Side-chain preferences of a minibinder against the antidote protein HigA

A phenylalanine on a target helix meets four side chains of the starting binder, more than any other residue of the site. Around it lie other hydrophobic residues, a pair of glutamates and a threonine-bearing loop. The target is a bacterial addiction module antidote protein of the HigA family, and the binder is a helical miniprotein of 64 residues.

Target sequence: MKEIRISTHPGVILKEEFIVPLGITQAQLSKDLDVGIKTLSELYNEKRGITPLMALKLSEYFGTTPQFWLNLQNAYDLYKTYQKEKEALSKIAHKVA

Starting binder: SILELMKEMNPTERALFDDFTNYAARVAKAEIKAAGSGEGIRRIIRDFFRALYKFALYLLGRLQ

Folding the sequences together gives this model.
Amino acid sequence: MKEIRISTHPGVILKEEFIVPLGITQAQLSKDLDVGIKTLSELYNEKRGITPLMALKLSEYFGTTPQFWLNLQNAYDLYKTYQKEKEALSKIAHKVA
Amino acid sequence: SILELMKEMNPTERALFDDFTNYAARVAKAEIKAAGSGEGIRRIIRDFFRALYKFALYLLGRLQ
């Protein structure tokens, strides 16, 4: 089975690859997305994940697919969960080879 | 190179890369349309490829 790749939190990717390069302030993003400043802060600081609603908002705002954001979140969640649960997961017998 | 990084991507990572590339290309296209000089255009194209390379590193777990 392939190793689960180290994955960057989607909030960091949002900040570094979309927000900062476009010069969007957190206040502007909060207003434009109708999302609290604290929610954005927690997203940027990896304290909160991207929900389906946030993915839809970001896809409308930036013109990506909503799947772009959800797939980034999923990769991050798989990474974090695997690192936490690797030993327990190794004990599960393969029902299907 | 970007091409070598792309070869390392699994199908999900490649779909993410393609989606980001489309976004970055639309941004670059808009910036080129507004550019007033050939030097400005060259900078935009350089920044476009730097963004693609950086995003590929994110996908491959090589940039934290």

That phenylalanine is the target's Phe68, and the binder faces it with helices 2 and 3. Each trial makes one replacement in the baseline, meaning the best design so far. All structures and outcomes here are computed, so each verdict rests on a prediction and not on an experiment.

Trial 1. Methionine goes in place of Leu16, a residue of binder helix 2 that rests against the target's Phe68, Asn71 and Leu72. The replacement is predicted to be beneficial and enters the baseline. Met16 touches the same residues, so the gain may come from a flexible, unbranched chain fitting that surface more comfortably.

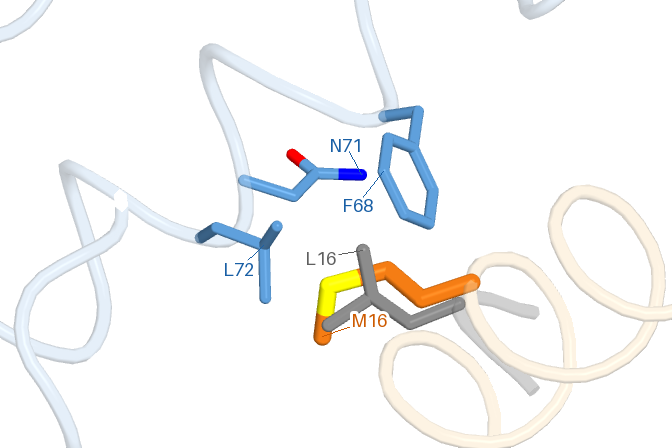
Methionine (orange) in place of Leu16 (gray), with target residues Phe68, Asn71 and Leu72 in blue. The close-ups each come from a single predicted structure, whose polar contacts are dashed; some don't hold up in repeat predictions, and the text doesn't count them.

Trial 2. The binder takes phenylalanine in place of Met16, which lies on the target's Phe68, Asn71 and Leu72. This variant comes out far behind in the prediction, and Met16 stays. The ring keeps Asn71 and Leu72 but trades Phe68 for the target's Ile6, while binder residues Thr12, Glu13 and Asp19 lose packing contacts. A rigid ring probably fits poorly here and displaces its neighbours.

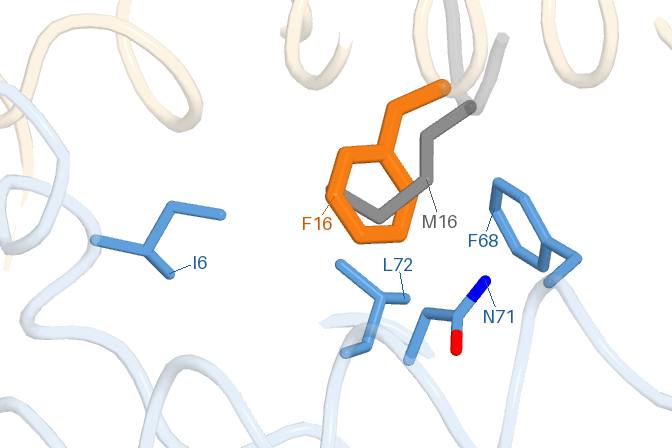
Phenylalanine in place of Met16, with the target's Ile6, Phe68, Asn71 and Leu72.

Trial 3. Next is arginine in place of Phe20, which reaches from binder helix 2 to the target's Glu17, Phe18 and Phe68. The change is predicted to diminish binding and is dropped. Arg20 forms a salt bridge with Glu17 and still meets both rings, but the binder's Val27 leaves the target's Leu22. The ion pair apparently cannot repay the cost of putting a charge in an aromatic patch.

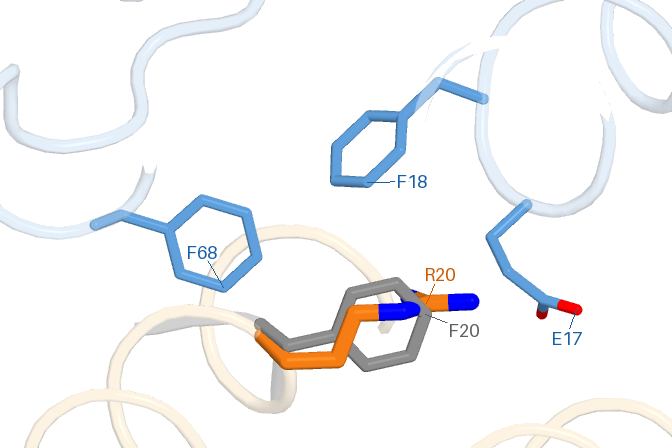
Arginine in place of Phe20, with the target's Glu17, Phe18 and Phe68.

Trial 4. Phenylalanine in place of Tyr23 removes the hydroxyl from a binder helix 2 ring that sits against the target's Phe18 and Phe62. The predicted effect is neutral, so the baseline keeps tyrosine. Phe23 holds both contacts and adds the target's Leu22, suggesting that the ring matters more than the hydroxyl.

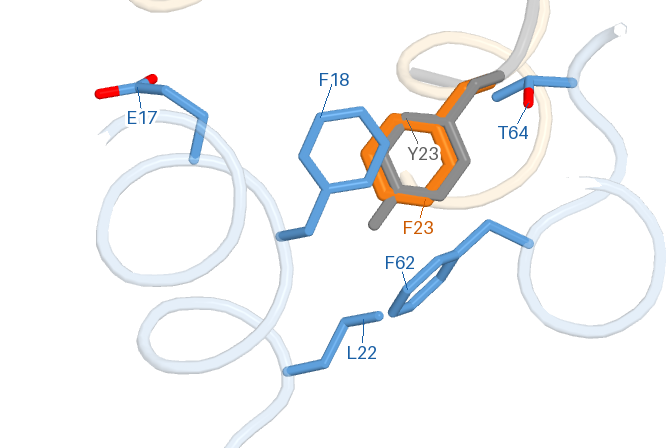
Phenylalanine in place of Tyr23, near the target's Phe18, Leu22 and Phe62.

Trial 5. On binder helix 3, phenylalanine goes in place of Leu59, which only grazes the target's Arg5 and Leu72. It is predicted to be strongly deleterious and is discarded. Phe59 brushes the target's Arg5 and Ile6, the binder's Leu60 now meets Arg5, and the binder's Tyr58 loses its hydrogen bond to the target's Glu16. The added bulk may shift the helix, though these small changes hardly explain so large a loss.

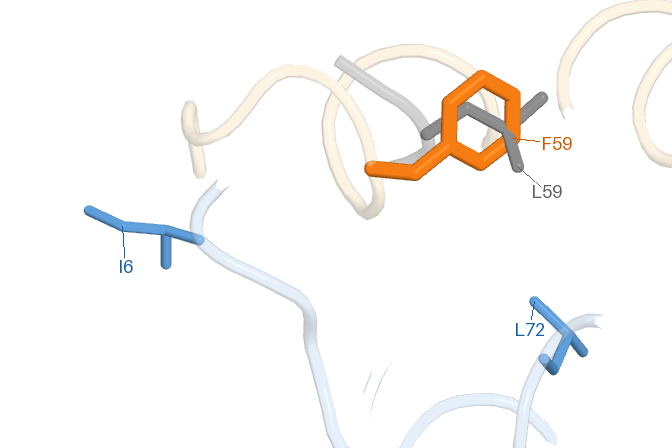
Phenylalanine in place of Leu59, with the target's Ile6 and Leu72.

Trial 6. Arginine stands in place of Tyr58, a binder helix 3 residue that covers the target's Thr8, Ile13 and Glu17 and hydrogen-bonds to Glu16. The variant comes out about level in the prediction, and Tyr58 remains. Arg58 keeps Ile13 and forms salt bridges with both glutamates, so charge pairing plausibly offsets the lost aromatic packing.

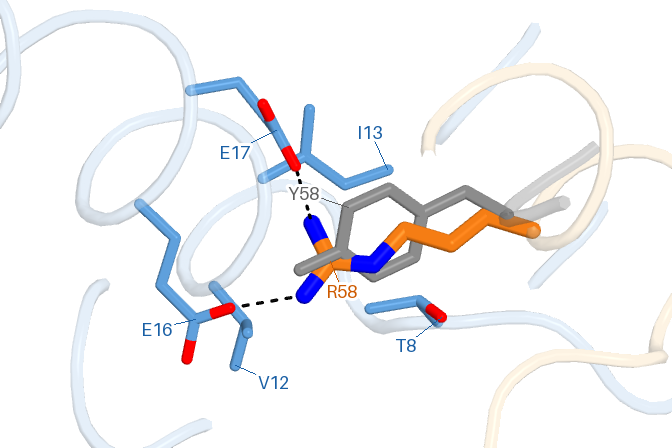
Arginine in place of Tyr58, near the target's Thr8, Ile13, Glu16 and Glu17.

Trial 7. Binder helix 2 receives isoleucine in place of Thr12, whose only partner is the target's Asn71. The replacement is predicted to be neutral and is not carried forward. Ile12 makes the same contact, which suggests that the threonine hydroxyl contributes little.

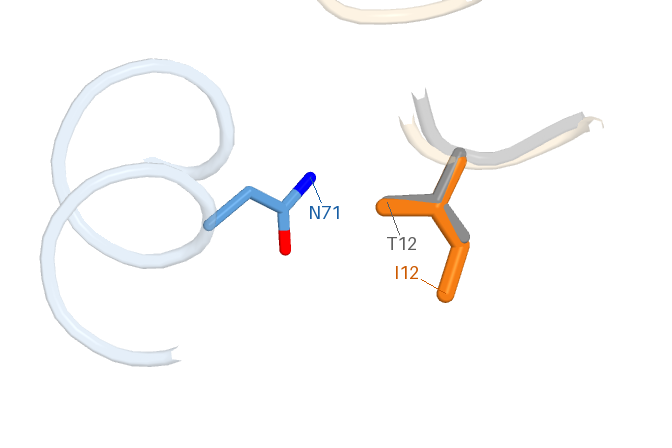
Isoleucine in place of Thr12, beside the target's Asn71.

Trial 8. Tryptophan goes in place of Asp19 on binder helix 2. The aspartate nestles against the target's Thr64, Thr65 and Phe68, hydrogen-bonding to both the backbone and the side chain of Thr65. Binding is predicted to diminish sharply, and Asp19 stays. The variant cannot be placed reliably on the target, so its contacts are unknown. A bulky indole presumably cannot stand in for a small hydrogen-bond acceptor.

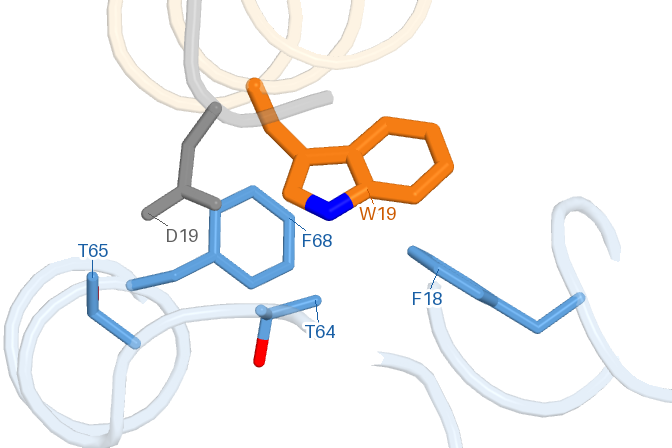
Tryptophan in place of Asp19, near the target's Thr64, Thr65 and Phe68.

Trial 9. Tyrosine in place of Phe55 adds a hydroxyl to a binder helix 3 ring that touches the target's Ile13 and Phe68. The prediction puts this variant far behind, leaving the baseline unchanged. Tyr55 retains both partners, but the binder's Met16 parts from Phe68. The hydroxyl may crowd this hydrophobic cluster or be costly to bury there.

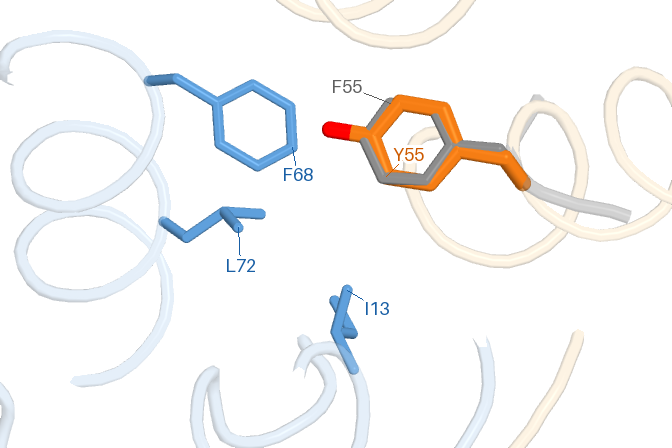
Tyrosine in place of Phe55, with the target's Ile13, Phe68 and Leu72.

Trial 10. The binder carries tryptophan in place of Tyr23, the partner of the target's Phe18 and Phe62. This is predicted to be deleterious and is set aside. Trp23 touches Phe18, Leu22 and Phe62 on the target, just as the neutral phenylalanine does, so the contacts do not explain the loss. The larger ring may simply fit less well.

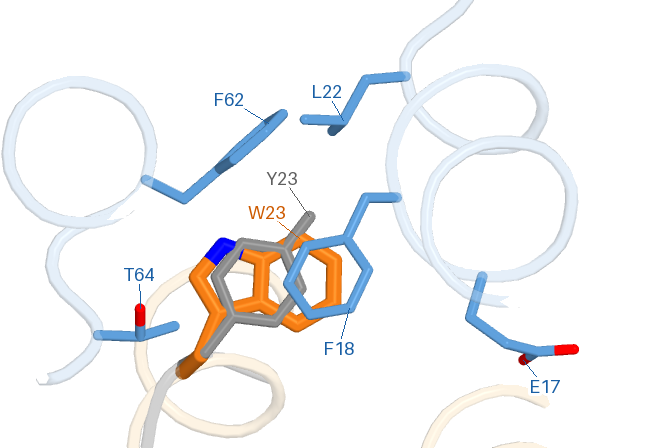
Tryptophan in place of Tyr23, near the target's Phe18, Leu22 and Phe62.

Trial 11. Valine goes in place of Asp19, the binder's hydrogen-bonding link to the target's Thr65. The design falls far behind in the prediction and is dropped. No dependable arrangement of the complex emerges. Since valine is small, excess bulk is unlikely to be the whole story at this position, and the missing hydrogen bonds are a likelier common cause.

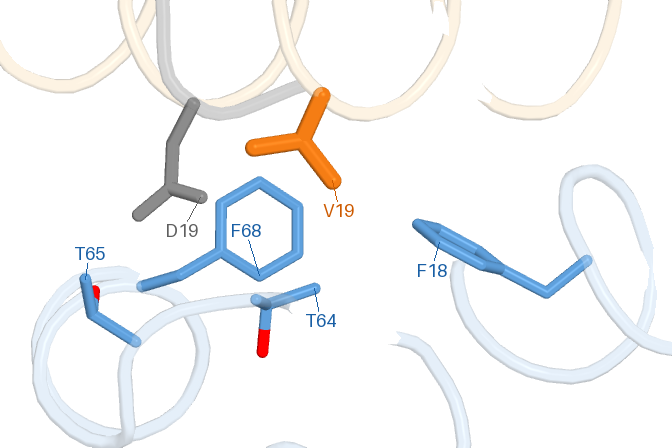
Valine in place of Asp19, near the target's Thr64, Thr65 and Phe68.

Trial 12. Tyrosine in place of Asp19 offers a ring and a hydroxyl where the binder's carboxylate meets the target's Thr64, Thr65 and Phe68. It is predicted to be strongly deleterious, and aspartate is retained. Once more the binder's placement is too uncertain to read. A polar group at the end of a long ring seems no substitute for a short carboxylate.

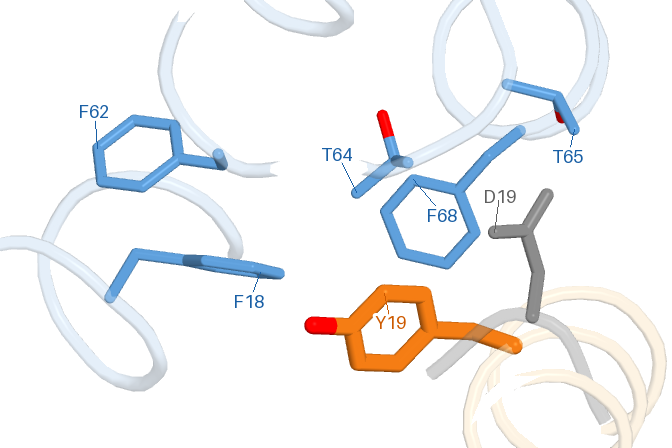
Tyrosine in place of Asp19, near the target's Phe62, Thr64, Thr65 and Phe68.

Trial 13. Binder helix 3 takes methionine in place of Phe55, which leans on the target's Ile13 and Phe68. The replacement is predicted to boost binding and joins Met16 in the baseline. Met55 touches only Phe68, and the binder's Phe20 and Lys54 stop packing against the target's Glu17, so the contacts alone do not account for the gain. Taken with the tyrosine result, it suggests a tight, nonpolar space that suits a slim, pliable chain.

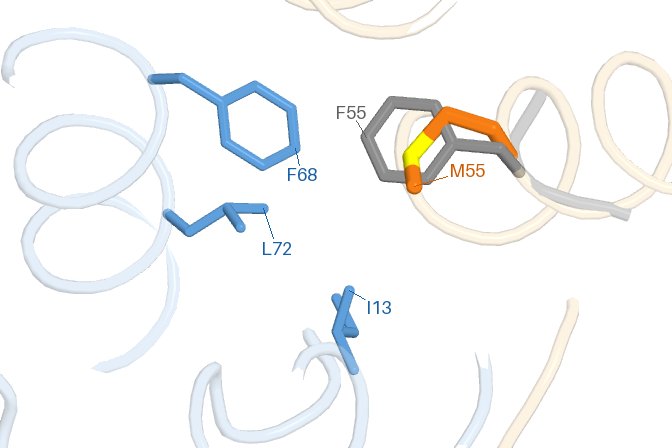
Methionine in place of Phe55, with the target's Ile13, Phe68 and Leu72.

Trial 14. Proline goes in place of Leu3, a binder helix 1 residue with no lasting contact with the target. The outcome is predicted to be neutral, and leucine stays. Pro3 makes no steady contact either. Proline often breaks helices, but is probably tolerated this near the start of the chain.

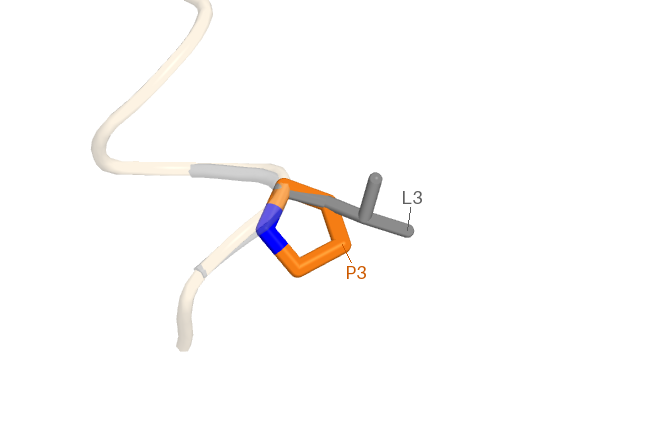
Proline in place of Leu3, with no target residue close enough to show.

Trial 15. Leucine stands in place of Phe20, the binder ring that now spans the target's Phe18 and Phe68. Predicted binding diminishes greatly, so Phe20 is kept. Leu20 reaches only Phe18. Hydrophobicity alone appears insufficient, and spanning both rings may be what counts: arginine, which touches both, suffers less, although against an earlier baseline.

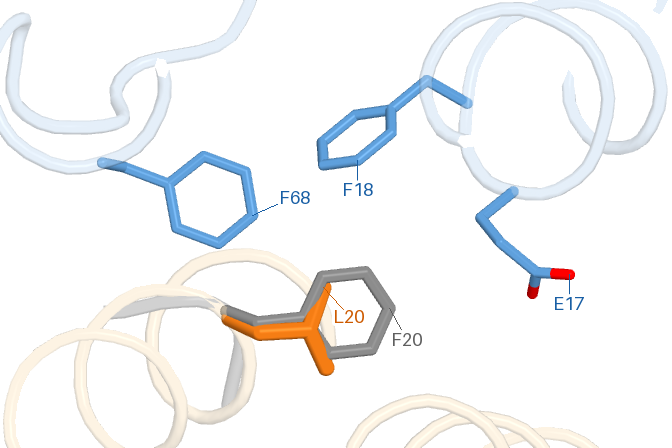
Leucine in place of Phe20, with the target's Glu17, Phe18 and Phe68.

Trial 16. Tryptophan in place of Tyr23 returns, now in a binder carrying Met55, where the tyrosine still contacts the target's Phe18 and Phe62. It comes out behind in the prediction and is not kept. Trp23 holds both partners, adds the target's Thr64 and hydrogen-bonds to the Phe62 backbone. However, the binder's Arg26 loses its own bond to that backbone and its packing against the target's Gly63, so here the larger ring may compete with a neighbour.

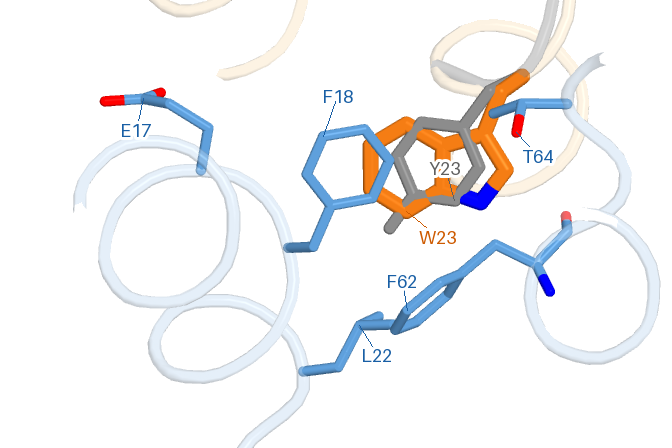
Tryptophan in place of Tyr23, near the target's Phe18, Phe62 and Thr64.

Trial 17. Arginine goes in place of Tyr23, the binder ring lying against the target's Phe18 and Phe62. The change is predicted to be deleterious, and tyrosine remains. Arg23 runs along the target's Phe18, Gly63 and Thr64 and hydrogen-bonds to the Phe62 backbone, but no longer packs against Phe62. The binder's Arg26 loses the same contacts as in trial 16, again suggesting that a long hydrogen-bond donor intrudes on its site.

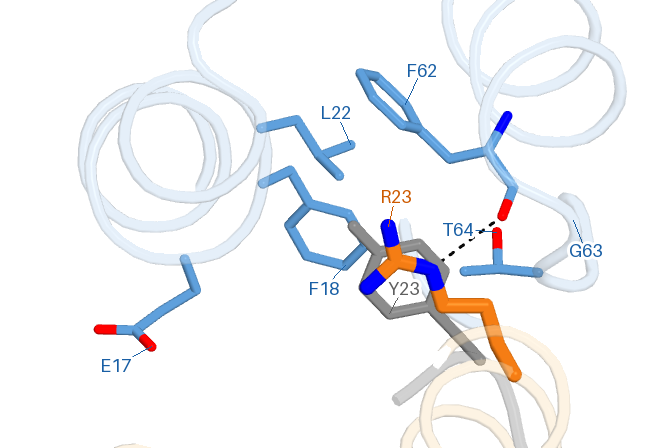
Arginine in place of Tyr23, near the target's Phe18, Phe62, Gly63 and Thr64.

The best design of the series has methionine in place of Leu16 and methionine in place of Phe55. It comes out far ahead of the start in the prediction, and its interface is modelled with confidence.

Final binder: SILELMKEMNPTERAMFDDFTNYAARVAKAEIKAAGSGEGIRRIIRDFFRALYKMALYLLGRLQ

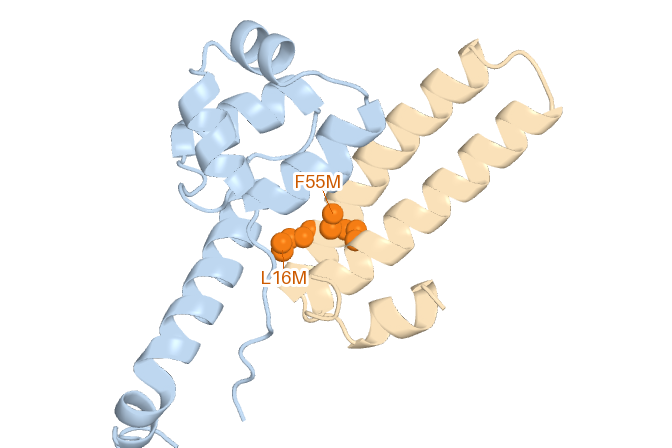
The whole final complex, with the target pale blue, the binder pale orange and the side chains that differ from the start as orange spheres.

Against this target, the predictions favor a closely fitted hydrophobic cluster around its Phe68, with flexible methionines at binder positions 16 and 55 and a phenylalanine at 20 that also reaches the target's Phe18. Beside the cluster, they favor aspartate at binder position 19, hydrogen-bonded to the target's Thr65, and tyrosine or phenylalanine at 23, which seems to leave the binder's Arg26 room at the target backbone. There is more freedom at binder positions 3, 12 and 58, where proline, isoleucine and arginine respectively change little. The choices to avoid in the binder are giving up Asp19, putting aromatic rings at 16, 55 or 59, using leucine or arginine at 20, and using tryptophan or arginine at 23, even where the new side chain gains a salt bridge or hydrogen bond.